Student: The target is the N-terminal domain of a Gemmiger resolvase: MPNQEKLPRAWVYARIPGDCAATRASYDACCRQAGDDGWTVVGGSIDYKGHGPLRDGYQSMLRSIKDGKVDCVYVSRMRQISGKERYLYAFFKCAMNHHVKIRTLEYSLPDRLQQYRLGKRIEAYAQRTGVPLPW

The starting binder is an antibody Fv: VH: QVQLVQSGAEVKKPGASVKVSCKASGYNFTIYKMHWVRQAPGQGLEWMGYINPDGSSTKYNEKFRGKATMTSDTSASTAYMELSSLRSDDTAVYYCARGSFFDFYLDYWGQGTTVTVSS VL: DIVMTQSPSTLSASVGDRVTITCKASQDIRSFLAWYQQKPGKAPKLLISDARKLQSGVPSRFSGSGSGTEFTLTISSLQPDDFATYFCQQDRSLPLTFGQGTKLEIK

Backbone model:
């Protein structure tokens, strides 16, 4: 029998600045989608306030990735991670170095456009600063 | 109704080149990667590489470095793959296939282009 | 490169049977595995991503399981339309690599 008992582990992160109700709804929707996709949600974090990398929820997410606790991270939209290119680069580098996939709630055209724009911002940052691409 | 429509079959002699086209419709061509996969007769699938249609990056499987050249024309929503210095073992069906920016499973495929290399 | 090995190479089964196809990875690929169906003369069709996420429009008789290095594709009640070759593919790292395929023959 193939090994079927180990389920892949997910972390859920939510942040919609200025809208606590939407942030909670985003978190709950990501938990449902991760479960429907066959992931076990083993942890999660929420940032209701704050914009920098010192957000408690953001740091908890990074720690879960670095500690090897998860196989993927769910956010409803990529922009919830950070608005600053340096921190986006650091996040994607951390995720890639630890083989952690990033998932969103749906693969609609608007979400794919946001993924593309985010990727292009990281590429531009890497070219401008001379650091290697995370992927 | 995403569609990838490839150019027709080609018969070539050894040493020639061939350029296969893949015209995309039904989605935003520039925000997805275009992959190329080959399948030799009676064989499995081999990933050849991908191109970002905006021209910003191209990744090749090392096995095909120097053999394949991938390009794109965003105004025509068309990706191209050119095979150079054709040999008989380049005979295969060549597929284009779409992947997202961060996920590398291939959700839509072209119908395939058969390239036959014989003397 | 991550080597993907499928078994069996050929599988014969009758309509209504439950069939299982196995895919092994040479390295831990977590759940970064896709399954494709290819009918003769046609392009592959994506069935499953992330080891177990069924794609839209794919019948519910298809399911995937596994993580790490061992994965399975299961068809719970085989239909005549399921005659095809099935490929697994890892998407953990480049180059992307495919299993050698499993040909499913229906009687």
């Amino acid at each position: 029998m193939p090994n079927q008992e180990k389920l892949p582990r997910a972390w859920v992160y939510a942040r919609i600045p200025g809208d606590c109700a939407a942030t909670r709804a985003s978190y709950d929707a990501c938990c449902r989608q991760a479960g429907d996709d066959g992931w076990t949600v083993v942890g999660g974090s929420i940032d209701y306030k704050g914009h920098g990398p010192l957000r408690d929820g953001y740091q908890s997410m990074l720690r879960s990735i670095k500690d090897g606790k998860v196989d993927c991270v769910y956010v409803s939209r990529m922009r919830q991670i950070s608005g600053k290119e340096r921190y986006l680069y650091a996040f994607f580098k951390c995720a890639m170095n630890h083989h952690v996939k990033i998932r969103t709630l749906e693969y609609s055209l608007p979400d794919r456009l946001q993924q593309y724009r985010l990727g292009k911002r990281i590429e531009a940052y890497a070219q401008r600063t001379g650091v290697p691409l995370p992927w | 109704q995403v569609q990838l429509v490839q150019s027709g079959a080609e018969v070539k002699k050894p040493g020639a080149s061939v350029k296969v086209s893949c015209k995309a419709s039904g989605y935003n061509f520039t925000i997805y990667k275009m992959h190329w996969v080959r399948q030799a007769p009676g064989q499995g699938l081999e990933w050849m590489g991908y191109i970002n249609p905006d021209g910003s990056s191209t990744k090749y499987n090392e096995k095909f470095r120097g053999k394949a050249t991938m390009t794109s024309d965003t105004s025509a929503s068309t990706a191209y793959m050119e095979l150079s210095s054709l040999r008989s073992d380049d005979t295969a069906v060549y597929y284009c296939a779409r992947g997202s920016f961060f996920d590398f499973y291939l959700d839509y495929w072209g119908q395939g282009t058969t390239v036959t290399v014989s003397s | 490169d991550i080597v993907m090995t499928q078994s069996p190479s050929t599988l014969s089964a009758s309509v209504g049977d439950r069939v299982t196809i196995t895919c092994k990875a040479s390295q831990d690929i977590r759940s970064f595995l896709a399954w494709y169906q290819q009918k003769p003369g046609k392009a592959p069709k994506l069935l499953i991503s992330d080891a177990r996420k069924l794609q839209s429009g794919v019948p519910s008789r298809f399911s995937g399981s596994g993580s790490g290095t061992e994965f399975t594709l299961t068809i719970s009640s085989l239909q005549p339309d399921d005659f095809a070759t099935y490929f697994c593919q890892q998407d953990r790292s480049l180059p992307l690599t495919f299993g050698q395929g499993t040909k499913l023959e229906i009687k």

How does it sit?

Tutor: These binders have never been made or tested; all structures and binding effects are predictions. Numbering runs sequentially along each chain. The heavy-chain loops gather around the target's helical stretch from R112 to K120 and reach W135. The light-chain loops cover target P8, D37 to W39, D71, H99, K101 and R103.

Student: Heavy-chain D54, in CDR-H2, hydrogen-bonds to target Y116 and forms a salt bridge with K120. What happens with D to Y at position 54?

Tutor: Predicted binding deteriorates sharply. No reliable pose emerges, but losing the charge that pairs with K120 is a plausible cause.

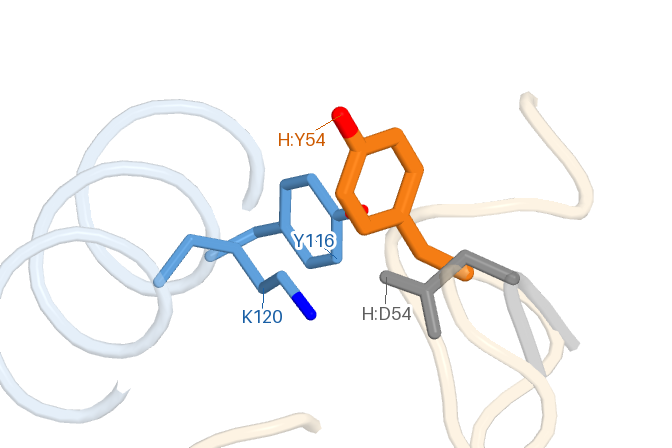
Heavy-chain D to Y at position 54 is overlaid on the earlier pose, with the old side chain gray, the new orange, and target Y116 and K120 blue. Here and below, any dashes link polar atoms that lie close in one sampled model; the description keeps to bonds found in a majority of the models.

Student: Does binding rise after D to I at that same position, plus S to D at light-chain position 31, which rests against target P8?

Tutor: No, it is predicted to fall steeply, with no clear placement. Isoleucine cannot form the salt bridge either, though either edit could be responsible.

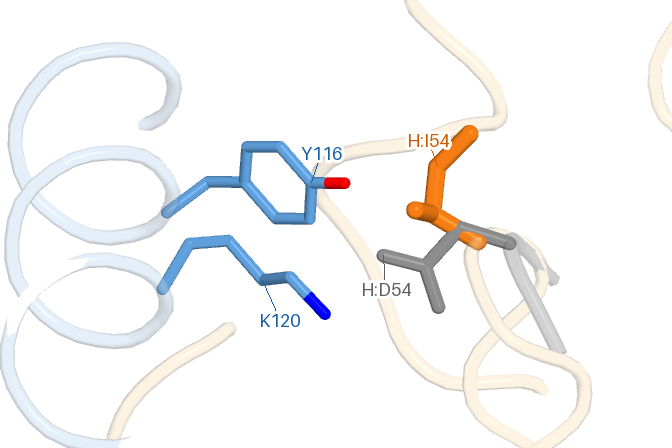
Heavy-chain D to I at position 54 is overlaid near target Y116 and K120.

Student: Heavy-chain D103 pairs with target R103 and R112, and light-chain R92 hydrogen-bonds to target H99. Would a design with D to S at position 103 and R to Y at position 92 bind less well?

Tutor: Yes, far less well in the prediction, and its contacts are uncertain. Removing an acid from between two arginines looks costly, but that edit is not isolated.

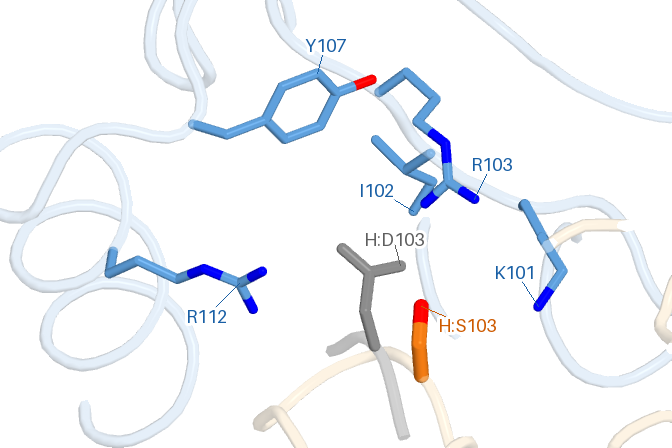
Heavy-chain D to S at position 103 appears with target K101, R103 and R112.

Student: Does D to W at heavy-chain position 54, beside target Y116 and K120, strengthen binding?

Tutor: No, modelled binding gets much weaker, without a dependable pose. Tyrosine, isoleucine and tryptophan are all larger and uncharged, which suggests this spot suits a small acid.

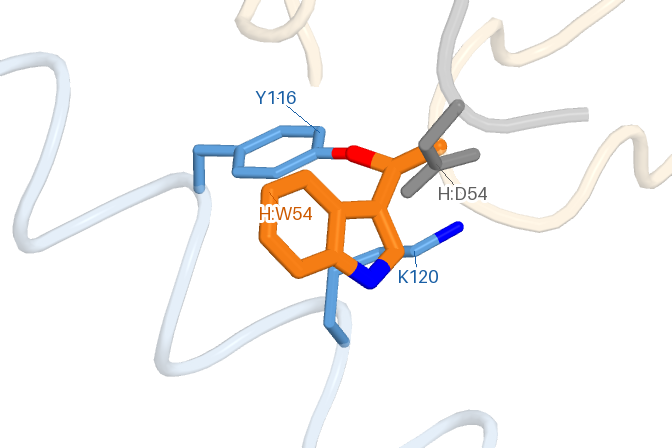
Heavy-chain D to W at position 54 appears with target Y116 and K120.

Student: Heavy-chain F101, in CDR-H3, lies against target Y116, G119 and W135. Does F to L at position 101 improve or worsen binding?

Tutor: It greatly worsens predicted binding, and the placement is unresolved. Leucine is still hydrophobic, so shape may matter: a flat ring can lie close to a helix where glycine leaves room.

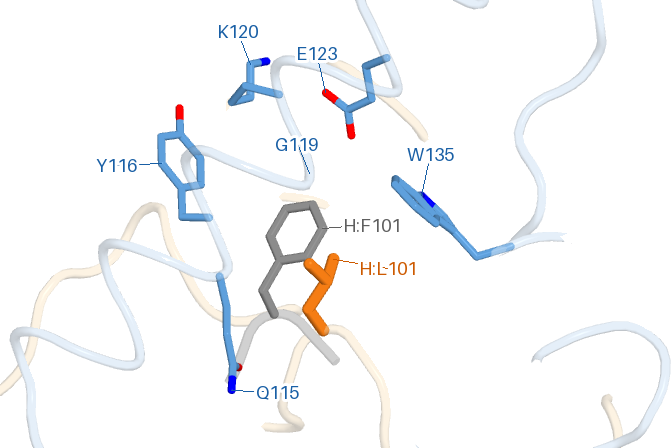
Heavy-chain F to L at position 101 appears with target Y116, G119 and W135.

Student: What happens when that same ring gives way through F to T at position 101?

Tutor: Binding is expected to deteriorate badly, again with no trustworthy pose. Small, polar threonine probably cannot cover the same surface.

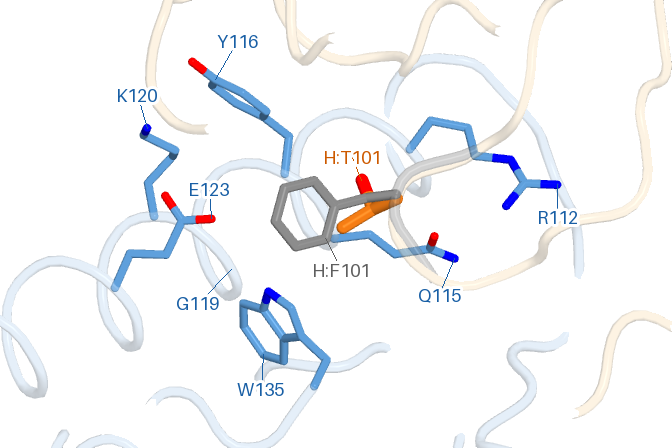
Heavy-chain F to T at position 101 is overlaid near target Y116, G119 and W135.

Student: Heavy-chain F102 nestles among target M78, F92, Q115 and W135, while light-chain D91 pairs with target K101. Does binding rise after F to M at position 102 and D to W at position 91?

Tutor: No, computed binding falls a long way. The new contacts are unknown; losing the aromatic packing, the salt bridge or both could explain it.

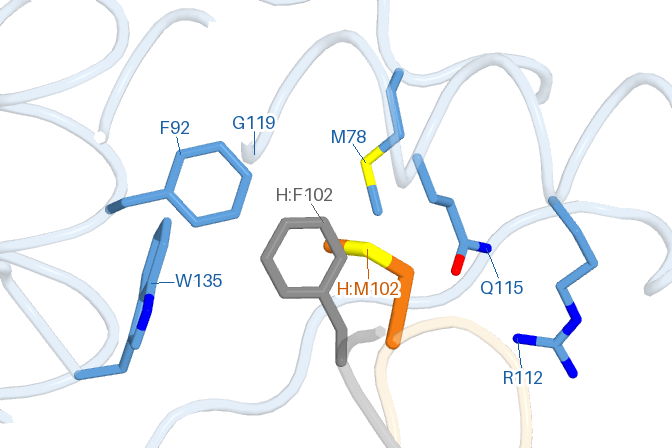
Heavy-chain F to M at position 102 is overlaid near target M78, F92 and W135.

Student: Heavy-chain S100 hydrogen-bonds to target R112, and light-chain F32 leans on target H99 and K101. Would S to E at position 100 with F to S at position 32 bind less well than the start?

Tutor: No, it is predicted to bind better, and it becomes the working design. E100 forms a salt bridge with R112, while S32 only grazes K101. The added charge pair may outweigh the lost ring contact, but neither edit can take sole credit.

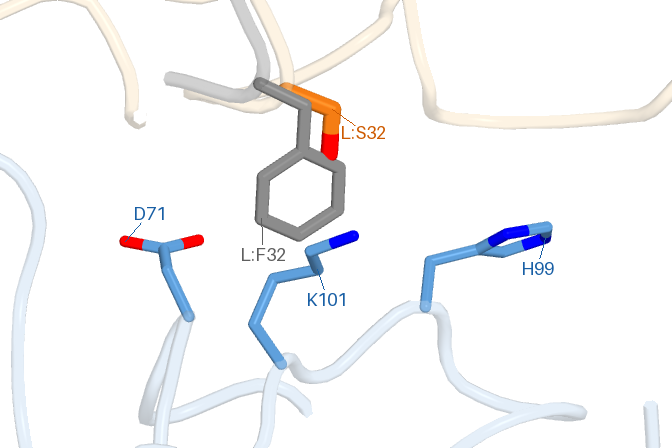
Light-chain F to S at position 32 appears with target D71, H99 and K101.

Student: Light-chain D50 touches target W39 and pairs with R103. Does D to W at position 50 strengthen binding, together with F to L at heavy-chain position 101, the ring against target Y116, G119 and W135?

Tutor: No, predicted binding is much weaker than the working design's, with no settled pose. The leucine edit already hurts alone, so the tryptophan's share is unclear.

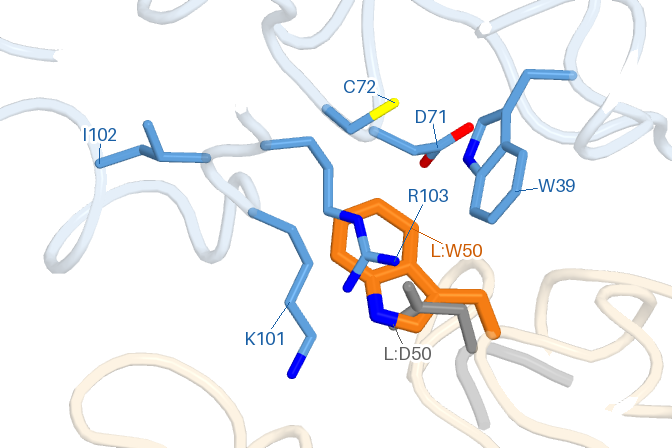
Light-chain D to W at position 50 appears with target W39, K101 and R103.

Student: In the working design, light-chain R52 pairs with target E5 and touches P8 and G38, while light-chain K53 pairs with target D37. Do R to L at position 52 and K to N at position 53 improve or worsen binding?

Tutor: They worsen computed binding severely and leave the pose in doubt. Removing both positive charges facing these acids is the likely reason.

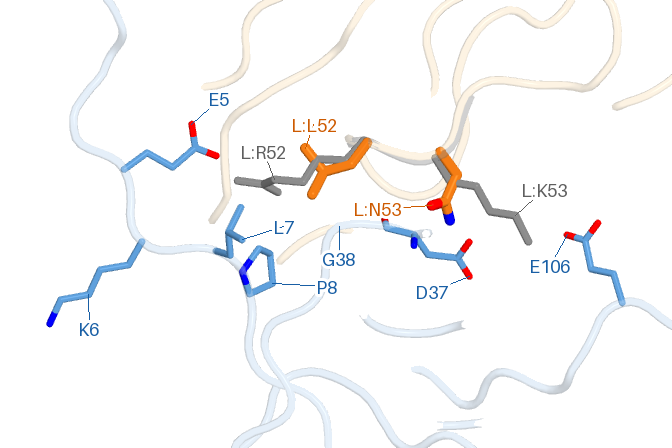
Light-chain R to L at position 52 and K to N at position 53 are overlaid near target E5, P8 and D37.

Student: Light-chain S32 just brushes target K101. What happens with S to W at position 32?

Tutor: Predicted binding deteriorates heavily, and no contacts can be trusted. Serine and phenylalanine both fit here, so tryptophan may simply be too large.

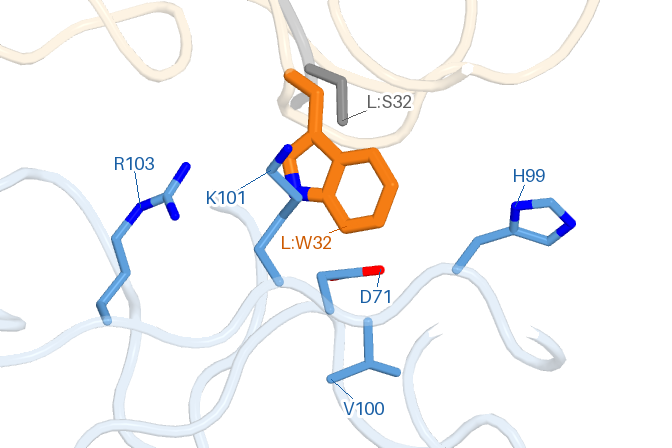
Light-chain S to W at position 32 is overlaid near target D71, H99 and K101.

Student: Heavy-chain T30, in CDR-H1, hardly reaches target Y116. Does binding rise after T to I at position 30?

Tutor: Yes, it rises greatly in the prediction, and the edit joins the working design. I30 packs against Y116, whose ring probably suits a nonpolar neighbour. Heavy-chain K33, N52 and F101 also gain contacts with target E123. Meanwhile heavy-chain I31, S56 and F102 lose theirs with target L113, K120 and M78, respectively, so a shift in seating may contribute.

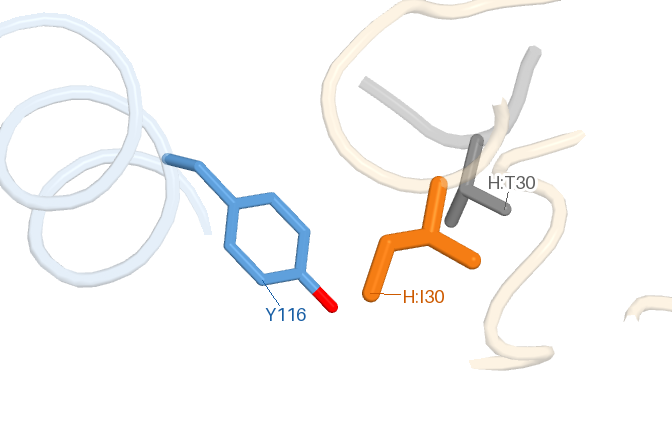
Heavy-chain T to I at position 30 appears with target Y116.

Student: Heavy-chain I31 presses against target R112 and Y116, and light-chain S31 now skims target P8 and W39. Would heavy-chain I to D at position 31 with light-chain S to V at position 31 bind less well?

Tutor: Yes, it is expected to bind far less well, with no convincing pose. Aspartate may sacrifice useful packing despite the nearby arginine, though the valine could also be responsible.

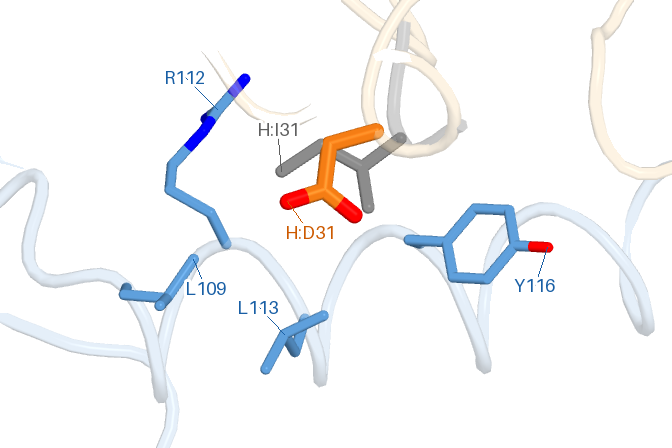
Heavy-chain I to D at position 31 is overlaid near target R112, L113 and Y116.

Student: Heavy-chain Y50 hydrogen-bonds to target E123, which heavy-chain S57 scarcely contacts. Do Y to F at position 50 and S to T at position 57 strengthen binding?

Tutor: No, modelled binding gets weaker. F50 makes no consistent contact, and T57 stays marginal. Heavy-chain K33, N52 and F101 let go of E123, while the earlier contacts with target L113, K120 and M78 return. The tyrosine hydroxyl may help hold E123 in place, although the two edits come together.

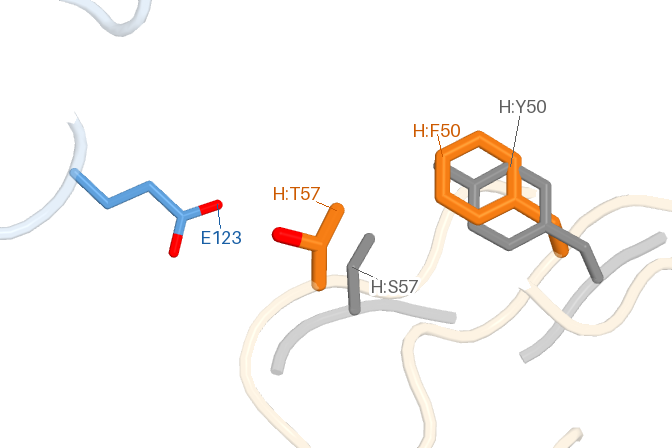
Heavy-chain Y to F at position 50 and S to T at position 57 appear with target E123.

Student: Which design ranks highest overall?

Tutor: The one carrying heavy-chain T to I at position 30, heavy-chain S to E at position 100 and light-chain F to S at position 32. It is predicted to bind far better than the start, with a confidently modelled interface: VH: QVQLVQSGAEVKKPGASVKVSCKASGYNFIIYKMHWVRQAPGQGLEWMGYINPDGSSTKYNEKFRGKATMTSDTSASTAYMELSSLRSDDTAVYYCARGEFFDFYLDYWGQGTTVTVSS VL: DIVMTQSPSTLSASVGDRVTITCKASQDIRSSLAWYQQKPGKAPKLLISDARKLQSGVPSRFSGSGSGTEFTLTISSLQPDDFATYFCQQDRSLPLTFGQGTKLEIK

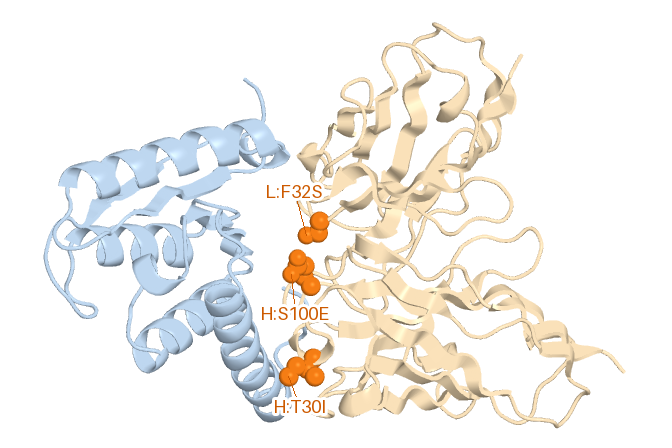
The final complex shows the target in pale blue and the binder in pale orange, with side chains that differ from the start as orange spheres.

Student: What does this target want from a binder?

Tutor: The predictions favor hydrophobic packing surrounded by matched charges. Heavy-chain I30 and I31 cover target Y116, and the rings of heavy-chain F101 and F102 lie near target G119, with F102 reaching F92 and W135. Heavy-chain acids D54, E100 and D103 meet target K120, R112 and R103, respectively, while heavy-chain K33, Y50 and N52 offer target E123 a positive charge and hydrogen bonds.

On the light-chain side, they favor keeping D50 facing target K101 and R103, and basic R52 and K53 near target P8 and D37. They argue against bulky uncharged residues at heavy-chain position 54, leucine or threonine at heavy-chain position 101, tryptophan at light-chain position 32, and combinations that strip away salt bridges.